Interviewer: A methionine on a helix of molybdopterin-guanine dinucleotide biosynthesis protein B, from Limosilactobacillus, lies amid the site that this 78-residue minibinder covers.

The target sequence is: MAITLQIIGHKKSGKTLITTALIERLSKEGYRIAALKHDAHNAAMDVPTTDSARMSNAGANQVILQSATEFFFHQKSNVPTLTEMVESLSDDNDFVLIEGHKEATQYPQILLLKPGEDPTNIAPTTPLKTGSIFSGTNADLLGKNTIVNWCYNYLKQIKENT

The starting binder is: MRVYVGPPPPGARVAERFTFALPGVEIRMDITEDQAIFYVSSPTTDDPEAAERRARRFLEKLLERAGYENPEIRIVRR

Here is the predicted structure of the unmutated complex.
């Protein structure tokens, strides 16, 4: 089972910034990383060709692999759970990072705070640490680099001791 | 079992979205009222066959864990 860490916080708390930086650092050290992002609202009035082009253009050298299959359909009982998603990602990866999905409580959490936020109003359980990328915020870990270094060392220590 | 790639059907409402970032491949799952719809892309890979194998392996395991028997995943390149 891959070592799993969840990064939660409200919109614009820096979740994607921290997750991306952590992936980059772990990948630089030779680890295999998967990430899972949850977006509970709005999702989508998609224009699929445009969305695919935007996601594809994030990299310098792009290879587009498009897949066409038919729908799944039917019953909510057939929709994968968060645990099933993480287990499926774990088979080929050293680490799994979860961005968001703050209502899930089965994984260790880092809570990112904006100025003035109260952690007890956001996290359903006590997080391992609070962090903030904003100066003047009352959090355990202050600044992007401090948060990323803490997460990296946490994950690396668990991996090396197993 | 089948995986849809493309826009949601007309009138579909997406309640939740999960994005999975794997080495060289990104998979988006849109959950509607009664479906999970998957989109697979590989925008940055220099080994598209390895990316396809990773995507297929992930989808097969996920669907088996979610209770689908013997899922058959077909990925068609454009």
């Amino acid at each position: 089972m891959a070592i799993t860490l969840q990064i939660i916080g409200h919109k614009k708390s820096g979740k994607t910034l921290i997750t991306t930086a952590l992936i980059e650092r772990l990948s630089k050290e030779g680890y295999r990383i998967a990430a899972l992002k949850h977006d509970a609202h709005n999702a989508a009035m998609d224009v699929p060709t445009t969305d695919s082009a935007r996601m594809s253009n994030a990299g310098a050298n792009q290879v587009i692999l498009q897949s066409a299959t038919e729908f799944f359909f039917h019953q909510k009982s057939n929709v994968p759970t968060l645990t099933e998603m993480v287990e499926s990602l774990s088979d080929d990866n050293d680490f799994v990072l979860i961005e968001g999905h703050k209502e899930a409580t089965q994984y260790p959490q880092i809570l990112l705070l904006k100025p003035g936020e109260d952690p007890t109003n956001i996290a359903p359980t006590t997080p391992l640490k609070t962090g903030s990328i904003f100066s003047g915020t009352n959090a355990d870990l202050l600044g992007k680099n401090t948060i990323v270094n803490w997460c990296y060392n946490y994950l690396k220590q668990i991996k090396e001791n197993t | 079992m089948r995986v849809y790639v493309g826009p949601p059907p007309p009138g579909a409402r997406v309640a939740e979205r999960f994005t999975f970032a794997l080495p060289g491949v990104e998979i988006r799952m849109d959950i509607t009222e009664d479906q999970a719809i998957f989109y697979v892309s590989s925008p940055t890979t220099d080994d598209p066959e390895a990316a396809e194998r990773r995507a297929r392996r992930f989808l097969e395991k996920l669907l088996e864990r979610a209770g689908y028997e013997n899922p058959e995943i077909r990925i068609v390149r454009r």

How do they meet?

Designer: All structures and binding outcomes here are computed predictions, with no assay behind them. That methionine, Met85, forms a hydrophobic patch with the target's Leu36, Pro80 and Leu89. The binder's second strand pairs with the target's backbone at Ala35, Lys37 and Asp39, while its helix lies across the patch and reaches the acidic residues beside it.

Interviewer: Compared with the start, does Y4R improve binding?

Designer: Yes, predicted binding improves, and this variant becomes the parent sequence. Tyr4, on the binder's first strand, has no steady contact, while arginine just grazes the target's Glu70 and Phe71, and the pose shifts. A positive charge near the glutamate may help, but such light contact hardly explains the gain.

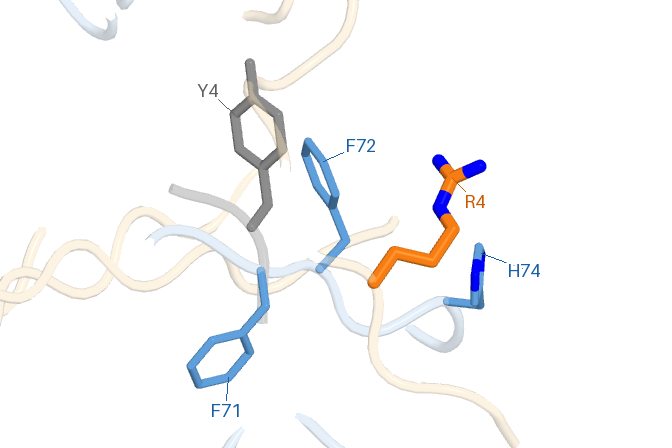
Y4R near target Phe71, Phe72 and His74, with the old binder overlaid on the new pose, the old side chain gray, the new one orange and target residues blue. Throughout, dashed lines are the polar contacts of just the one model drawn; only those that persist from model to model count as bonds in the text.

Interviewer: Do R4N, I37V and K61I together raise, lower or preserve binding?

Designer: They lower predicted binding, so the parent sequence stays. The binder shifts, and its Val37 gains contact with target Met45 and Phe72, but Asn4 loses touch. On the binder's helix, Ile61 rests against target Ser88 and Asp91 without lysine's salt bridge to Asp91, and Arg65 loses its hydrogen bond to that serine. The polar losses may outweigh the added packing.

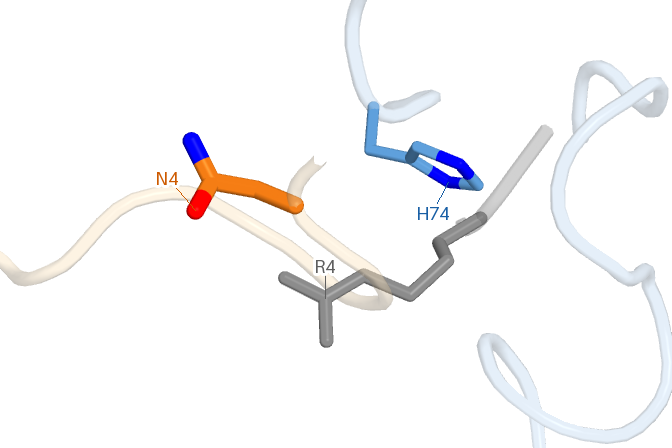
R4N near target His74, with the old binder overlaid on the new pose.

Interviewer: How does R17Y look for binding?

Designer: Poor; predicted binding deteriorates sharply, and the mutation is dropped. The binder's Arg17 pairs backbone to backbone with target Asp39, touches Asn42 and hydrogen-bonds to the Met45 backbone. With tyrosine, the binder cannot be placed reliably. A rigid ring probably cannot stand in for a flexible, charged hydrogen-bond donor beside this target loop.

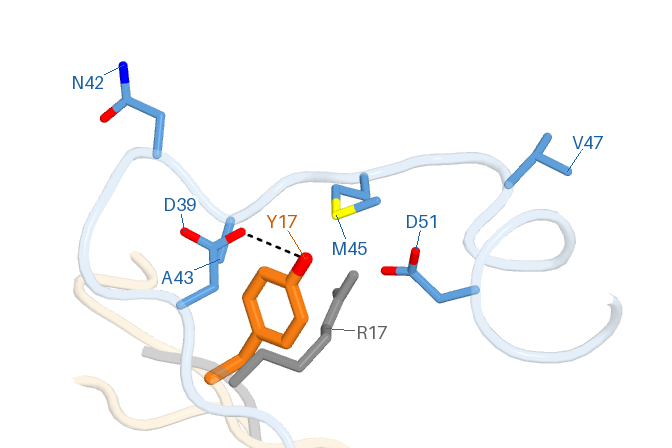
R17Y with target Asp39, Asn42, Met45 and their neighbors.

Interviewer: Should I prioritize a variant with F18A, F38I and R78A?

Designer: No, set it aside; predicted binding falls steeply, with no dependable pose. In the parent sequence, Phe18 nestles among target Leu36, His38, Met85 and His101, Phe38 meets target Phe71, and Arg78 has no steady partner. Removing the Phe18 ring is a likely cause, since alanine cannot fill that space, though the mutations are not separated.

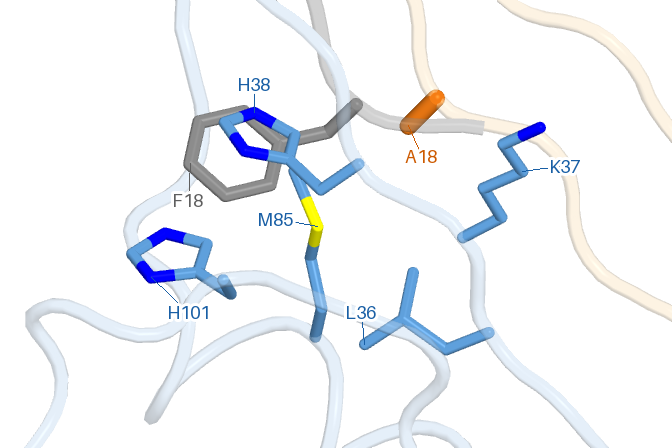
F18A among target Leu36, Lys37, His38, Met85 and His101.

Interviewer: Can E16A, R17Y and D30E together out-bind the parent sequence?

Designer: No, the variant is predicted to fall far short and is discarded. Its placement is uncertain. Alanine cannot make the binder's Glu16 hydrogen bond to target His38, while binder Asp30 has no steady contact to lose. R17Y is already damaging alone, so I can only say that the other two do not rescue it.

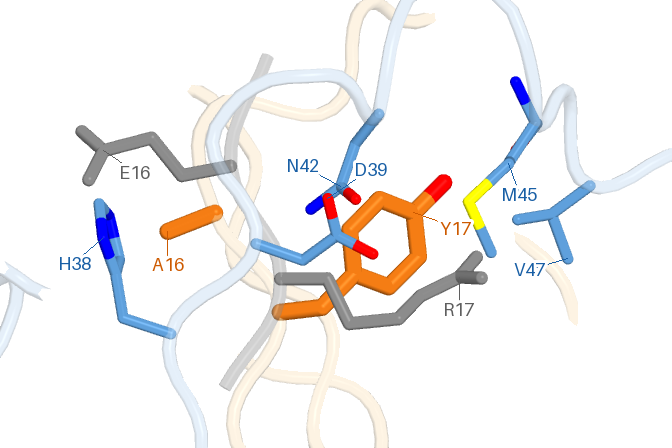
R17Y and E16A, overlaid on the earlier pose, near target His38, Asp39, Asn42 and Met45.

Interviewer: What is the impact of A21V, A36L and S42T on binding strength?

Designer: Predicted strength increases, and all three join the parent sequence. Val21 keeps the backbone pairing with target Ala35, and Thr42 brushes target Ala60 and Asn61 where serine brushes Leu65. As the pose shifts, binder position 36, on the fourth strand, trades target Phe73 for Pro80. Binder Met1 also reaches target Val79, while Arg57 loses its packing against target Asp92. Better hydrophobic cover of the proline's loop is plausible, but no single mutation can take the credit.

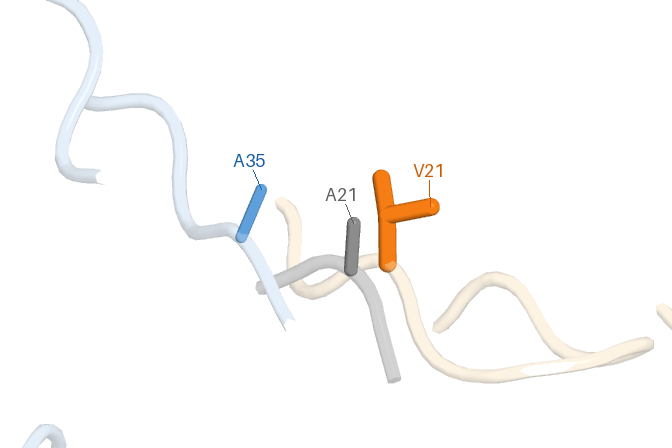
A21V beside target Ala35.

Interviewer: Does the version with E16V and F20A improve on that?

Designer: No, predicted binding declines severely, and neither is kept. No convincing complex emerges. Valine gives up the hydrogen bond to target His38, and alanine removes the ring lying on target Leu36, Met85 and Leu89. Either loss could loosen the binder's second strand.

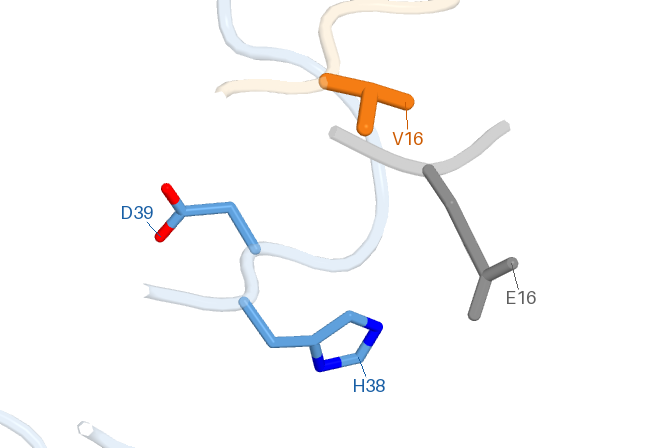
E16V, overlaid on the earlier pose, beside target His38 and Asp39.

Interviewer: Does L62P raise, lower or preserve binding?

Designer: It lowers predicted binding greatly, so leucine stays. From the binder's helix, Leu62 presses against target Pro80, Met85 and Ser88. Proline holds none of these contacts, and the binder moves, with its Met1, Leu36 and Arg65 also losing packing. Proline lacks a backbone amide hydrogen, so it probably distorts the helix too.

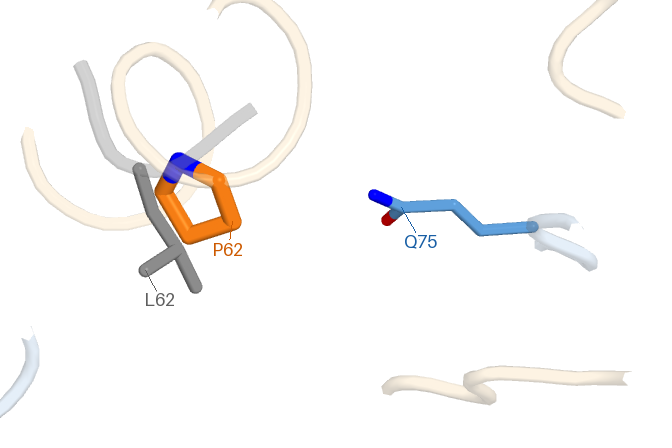
L62P with target Gln75, the old binder overlaid on the new pose.

Interviewer: How do A15L and Y39T look?

Designer: Promising: predicted binding improves, and both are carried forward. On the binder's second strand, Ala15 has a backbone hydrogen bond with target His41, whereas Leu15 only skims Ala40 and Ala43. Binder position 39 has no lasting contact as either tyrosine or threonine. The contacts do not explain this gain.

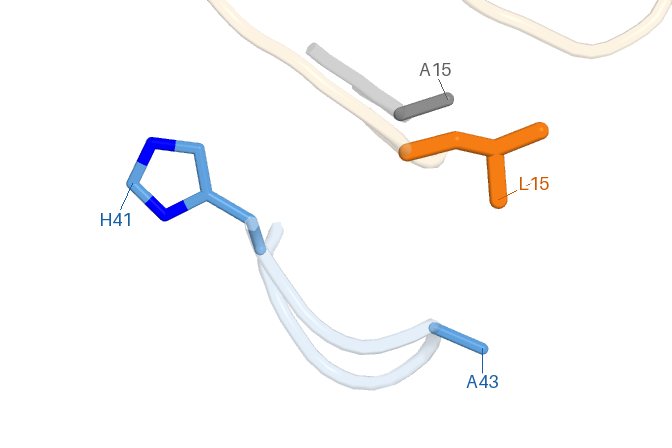
A15L near target His41 and Ala43.

Interviewer: Should I prioritize F20A with L62M?

Designer: No, predicted binding falls, and the parent sequence stands. Binder Met62 still covers target Pro80 and Met85, but Ala20 scarcely reaches target Leu36 and Leu89 and misses Met85, all of which phenylalanine covers. I suspect the missing ring, although F20A is again accompanied by another change.

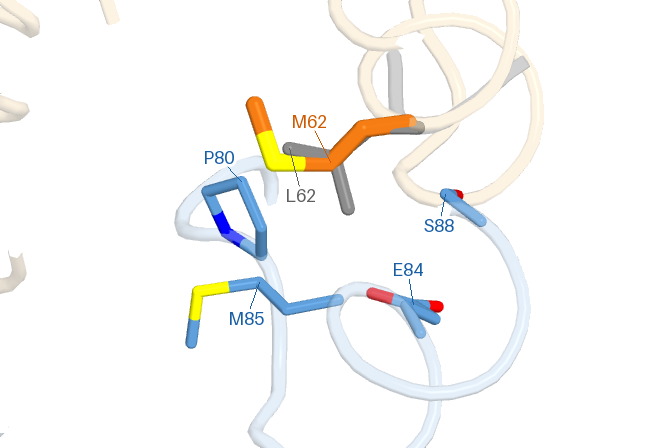
L62M with target Pro80, Glu84, Met85 and Ser88.

Interviewer: Can F58W out-bind the parent sequence?

Designer: No, it falls short in the prediction, so Phe58 remains. Both rings, projecting from the binder's helix, lie against target Ser88 and Leu89, and tryptophan even adds a hydrogen bond to the serine's backbone. Its bulk may fit less comfortably, but the contacts show no clear cause.

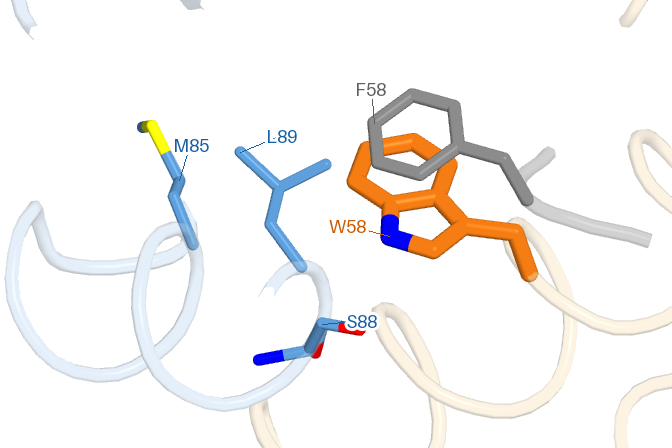
F58W beside target Met85, Ser88 and Leu89.

Interviewer: What does E69M do to binding strength?

Designer: Predicted strength is essentially unaffected, and the mutation is not adopted. Glu69, in a binder loop, has no steady partner, while methionine reaches target Phe72. Methionine generally suits an aromatic neighbor, but this extra contact appears to add little.

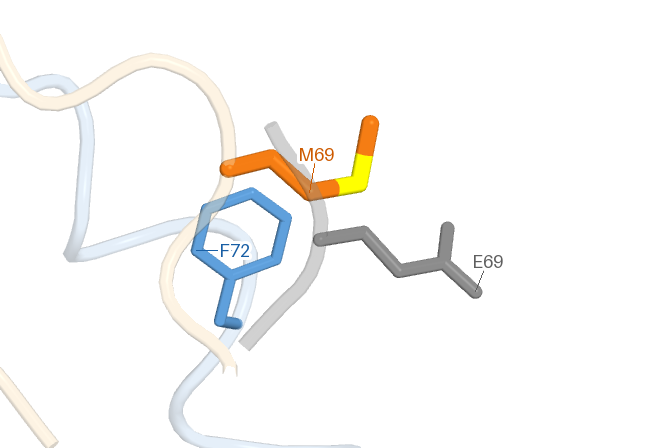
E69M beside target Phe72.

Interviewer: Is binding improved with L15H, L62F and E69D?

Designer: No, predicted binding is on a par, so the parent sequence stays. Phe62 covers the same target Pro80, Met85 and Ser88 as leucine, while binder His15 and Asp69 make only glancing contacts. Three binder valines gain packing as its Lys61 and Arg65 lose some. Position 62 seems to accept a larger hydrophobic residue, though effects could be cancelling.

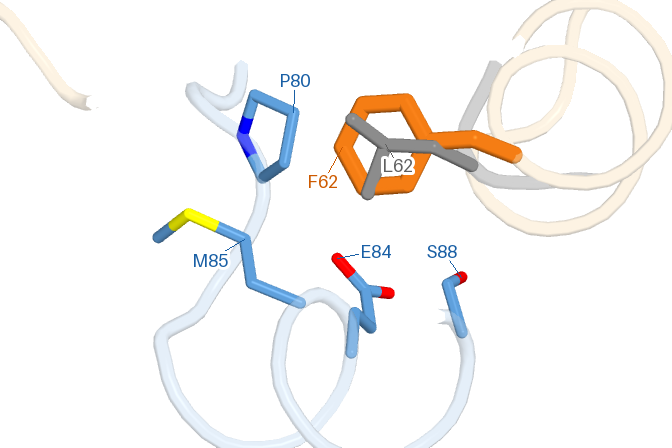
L62F with target Pro80, Glu84, Met85 and Ser88.

Interviewer: Does L62Q raise binding, lower it or preserve it?

Designer: It lowers predicted binding by a wide margin and is rejected. Glutamine hydrogen-bonds to target Ser88 but gives up leucine's packing there and on Pro80 and Met85. Binder Tyr68 also loses its hydrogen bond to target Asn78. Since glutamine sits well in helices, I infer that this position needs hydrophobic character as well as a sound backbone.

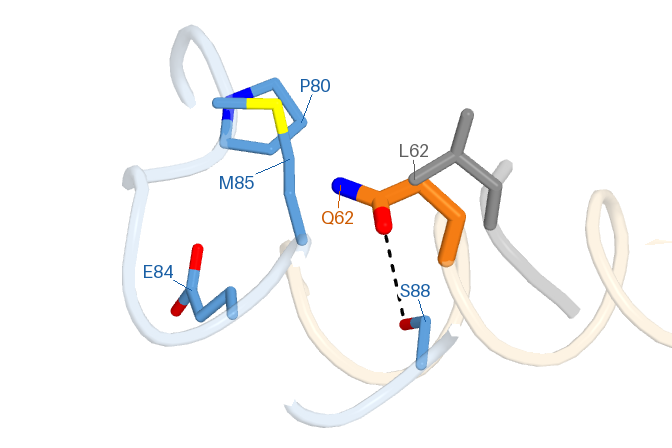
L62Q with target Pro80, Glu84, Met85 and Ser88.

Interviewer: How does G11N with L15Q look?

Designer: Unremarkable, with predicted binding about unchanged, and neither is kept. Binder loop position 11 makes no steady contact either way. Gln15 brushes target His41 and Asn42 instead of Ala40 and Ala43, suggesting that position 15 need not be hydrophobic.

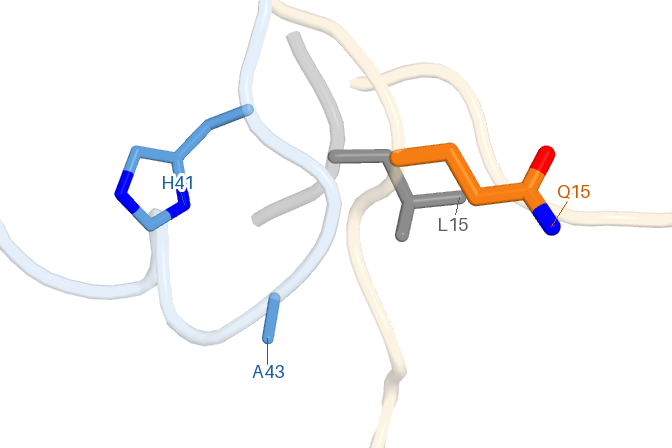
L15Q near target His41 and Ala43.

Interviewer: Does a variant with L15A, M29V and T39R deserve priority?

Designer: No, pass over it; expected binding falls. In a shifted pose, Ala15 regains the backbone bond to target His41, and Arg39 forms a salt bridge with target Glu70. On the binder's third strand, however, Val29 loses methionine's hold on target Pro80 and Met85. That shorter reach may cost more than the polar contacts repay, though it is not isolated here.

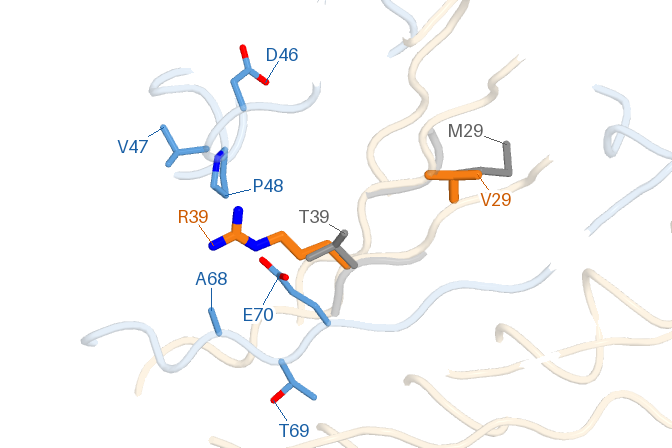
T39R and M29V with target residues including Asp46, Thr69 and Glu70, the old binder overlaid on the new pose.

Interviewer: Can L15A with V40S out-bind the parent sequence?

Designer: No, it is a predicted tie, so nothing changes. Ala15 remains in faint contact, and Ser40, on the binder's fourth strand, skims target Ile64 and Leu65 much as valine does. This leaves it doubtful that Leu15 alone accounts for the earlier gain with Y39T.

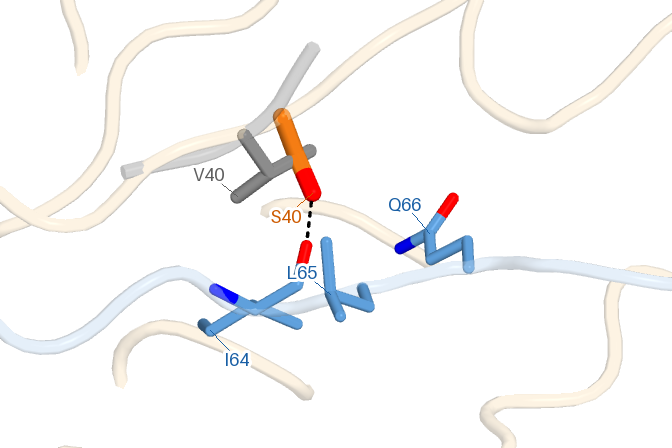
V40S near target Ile64, Leu65 and Gln66.

Interviewer: What is the impact of L36F, T44F and E52Y?

Designer: Predicted binding strength decreases, and none is retained. Binder Phe36 meets target Val79 and Pro80 as leucine does, and position 44 stays out of contact. On the binder's helix, Glu52 leans on target Leu65, whereas tyrosine merely grazes Ser67. The pose shifts, and binder Met1 and Glu16 lose packing. Added bulk may displace the binder, but I cannot single out one ring.

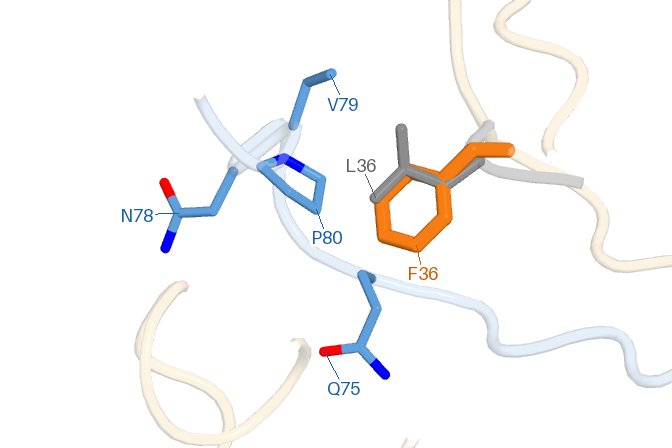
L36F near target Gln75, Asn78, Val79 and Pro80, with the old binder overlaid on the new pose.

Interviewer: Which design comes out best overall?

Designer: The one carrying Y4R, A15L, A21V, A36L, Y39T and S42T. It is predicted to bind far better than the start, with a confidently modelled interface.

Its sequence is: MRVRVGPPPPGARVLERFTFVLPGVEIRMDITEDQLIFTVSTPTTDDPEAAERRARRFLEKLLERAGYENPEIRIVRR

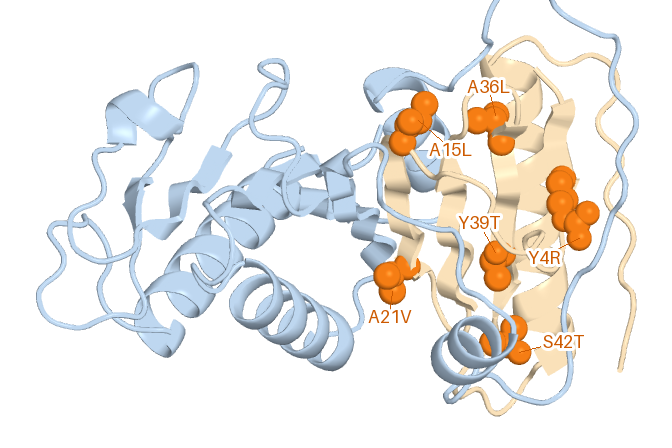
The whole final complex, with the target pale blue, the binder pale orange and side chains that differ from the start as orange spheres.

Interviewer: What does this target want from a binder?

Designer: The predictions favor a strand whose positions 17, 19 and 21 pair with the backbone of target Asp39, Lys37 and Ala35, with arginine preferred over tyrosine at 17. They also favor hydrophobic cover around target Met85, supplied by the binder's Phe18, Phe20, Met29, Phe58 and Leu62, with binder Leu36 over target Val79 and Pro80. Single mutations support the choices at 17, 58 and 62, while the other hydrophobic choices rest on contacts and combined changes.

At the rim, the best design has Glu16 hydrogen-bonded to target His38, and positive Arg57, Lys61 and Arg65 facing target Glu87, Asp91 and Asp92. Binder positions 15 and 69 appear tolerant. The predictions argue against proline or glutamine at 62, tryptophan at 58 and, less certainly, shortening the side chains at 18, 20 or 29. In these variants, a new polar contact does not make up for uncovering the hydrophobic patch.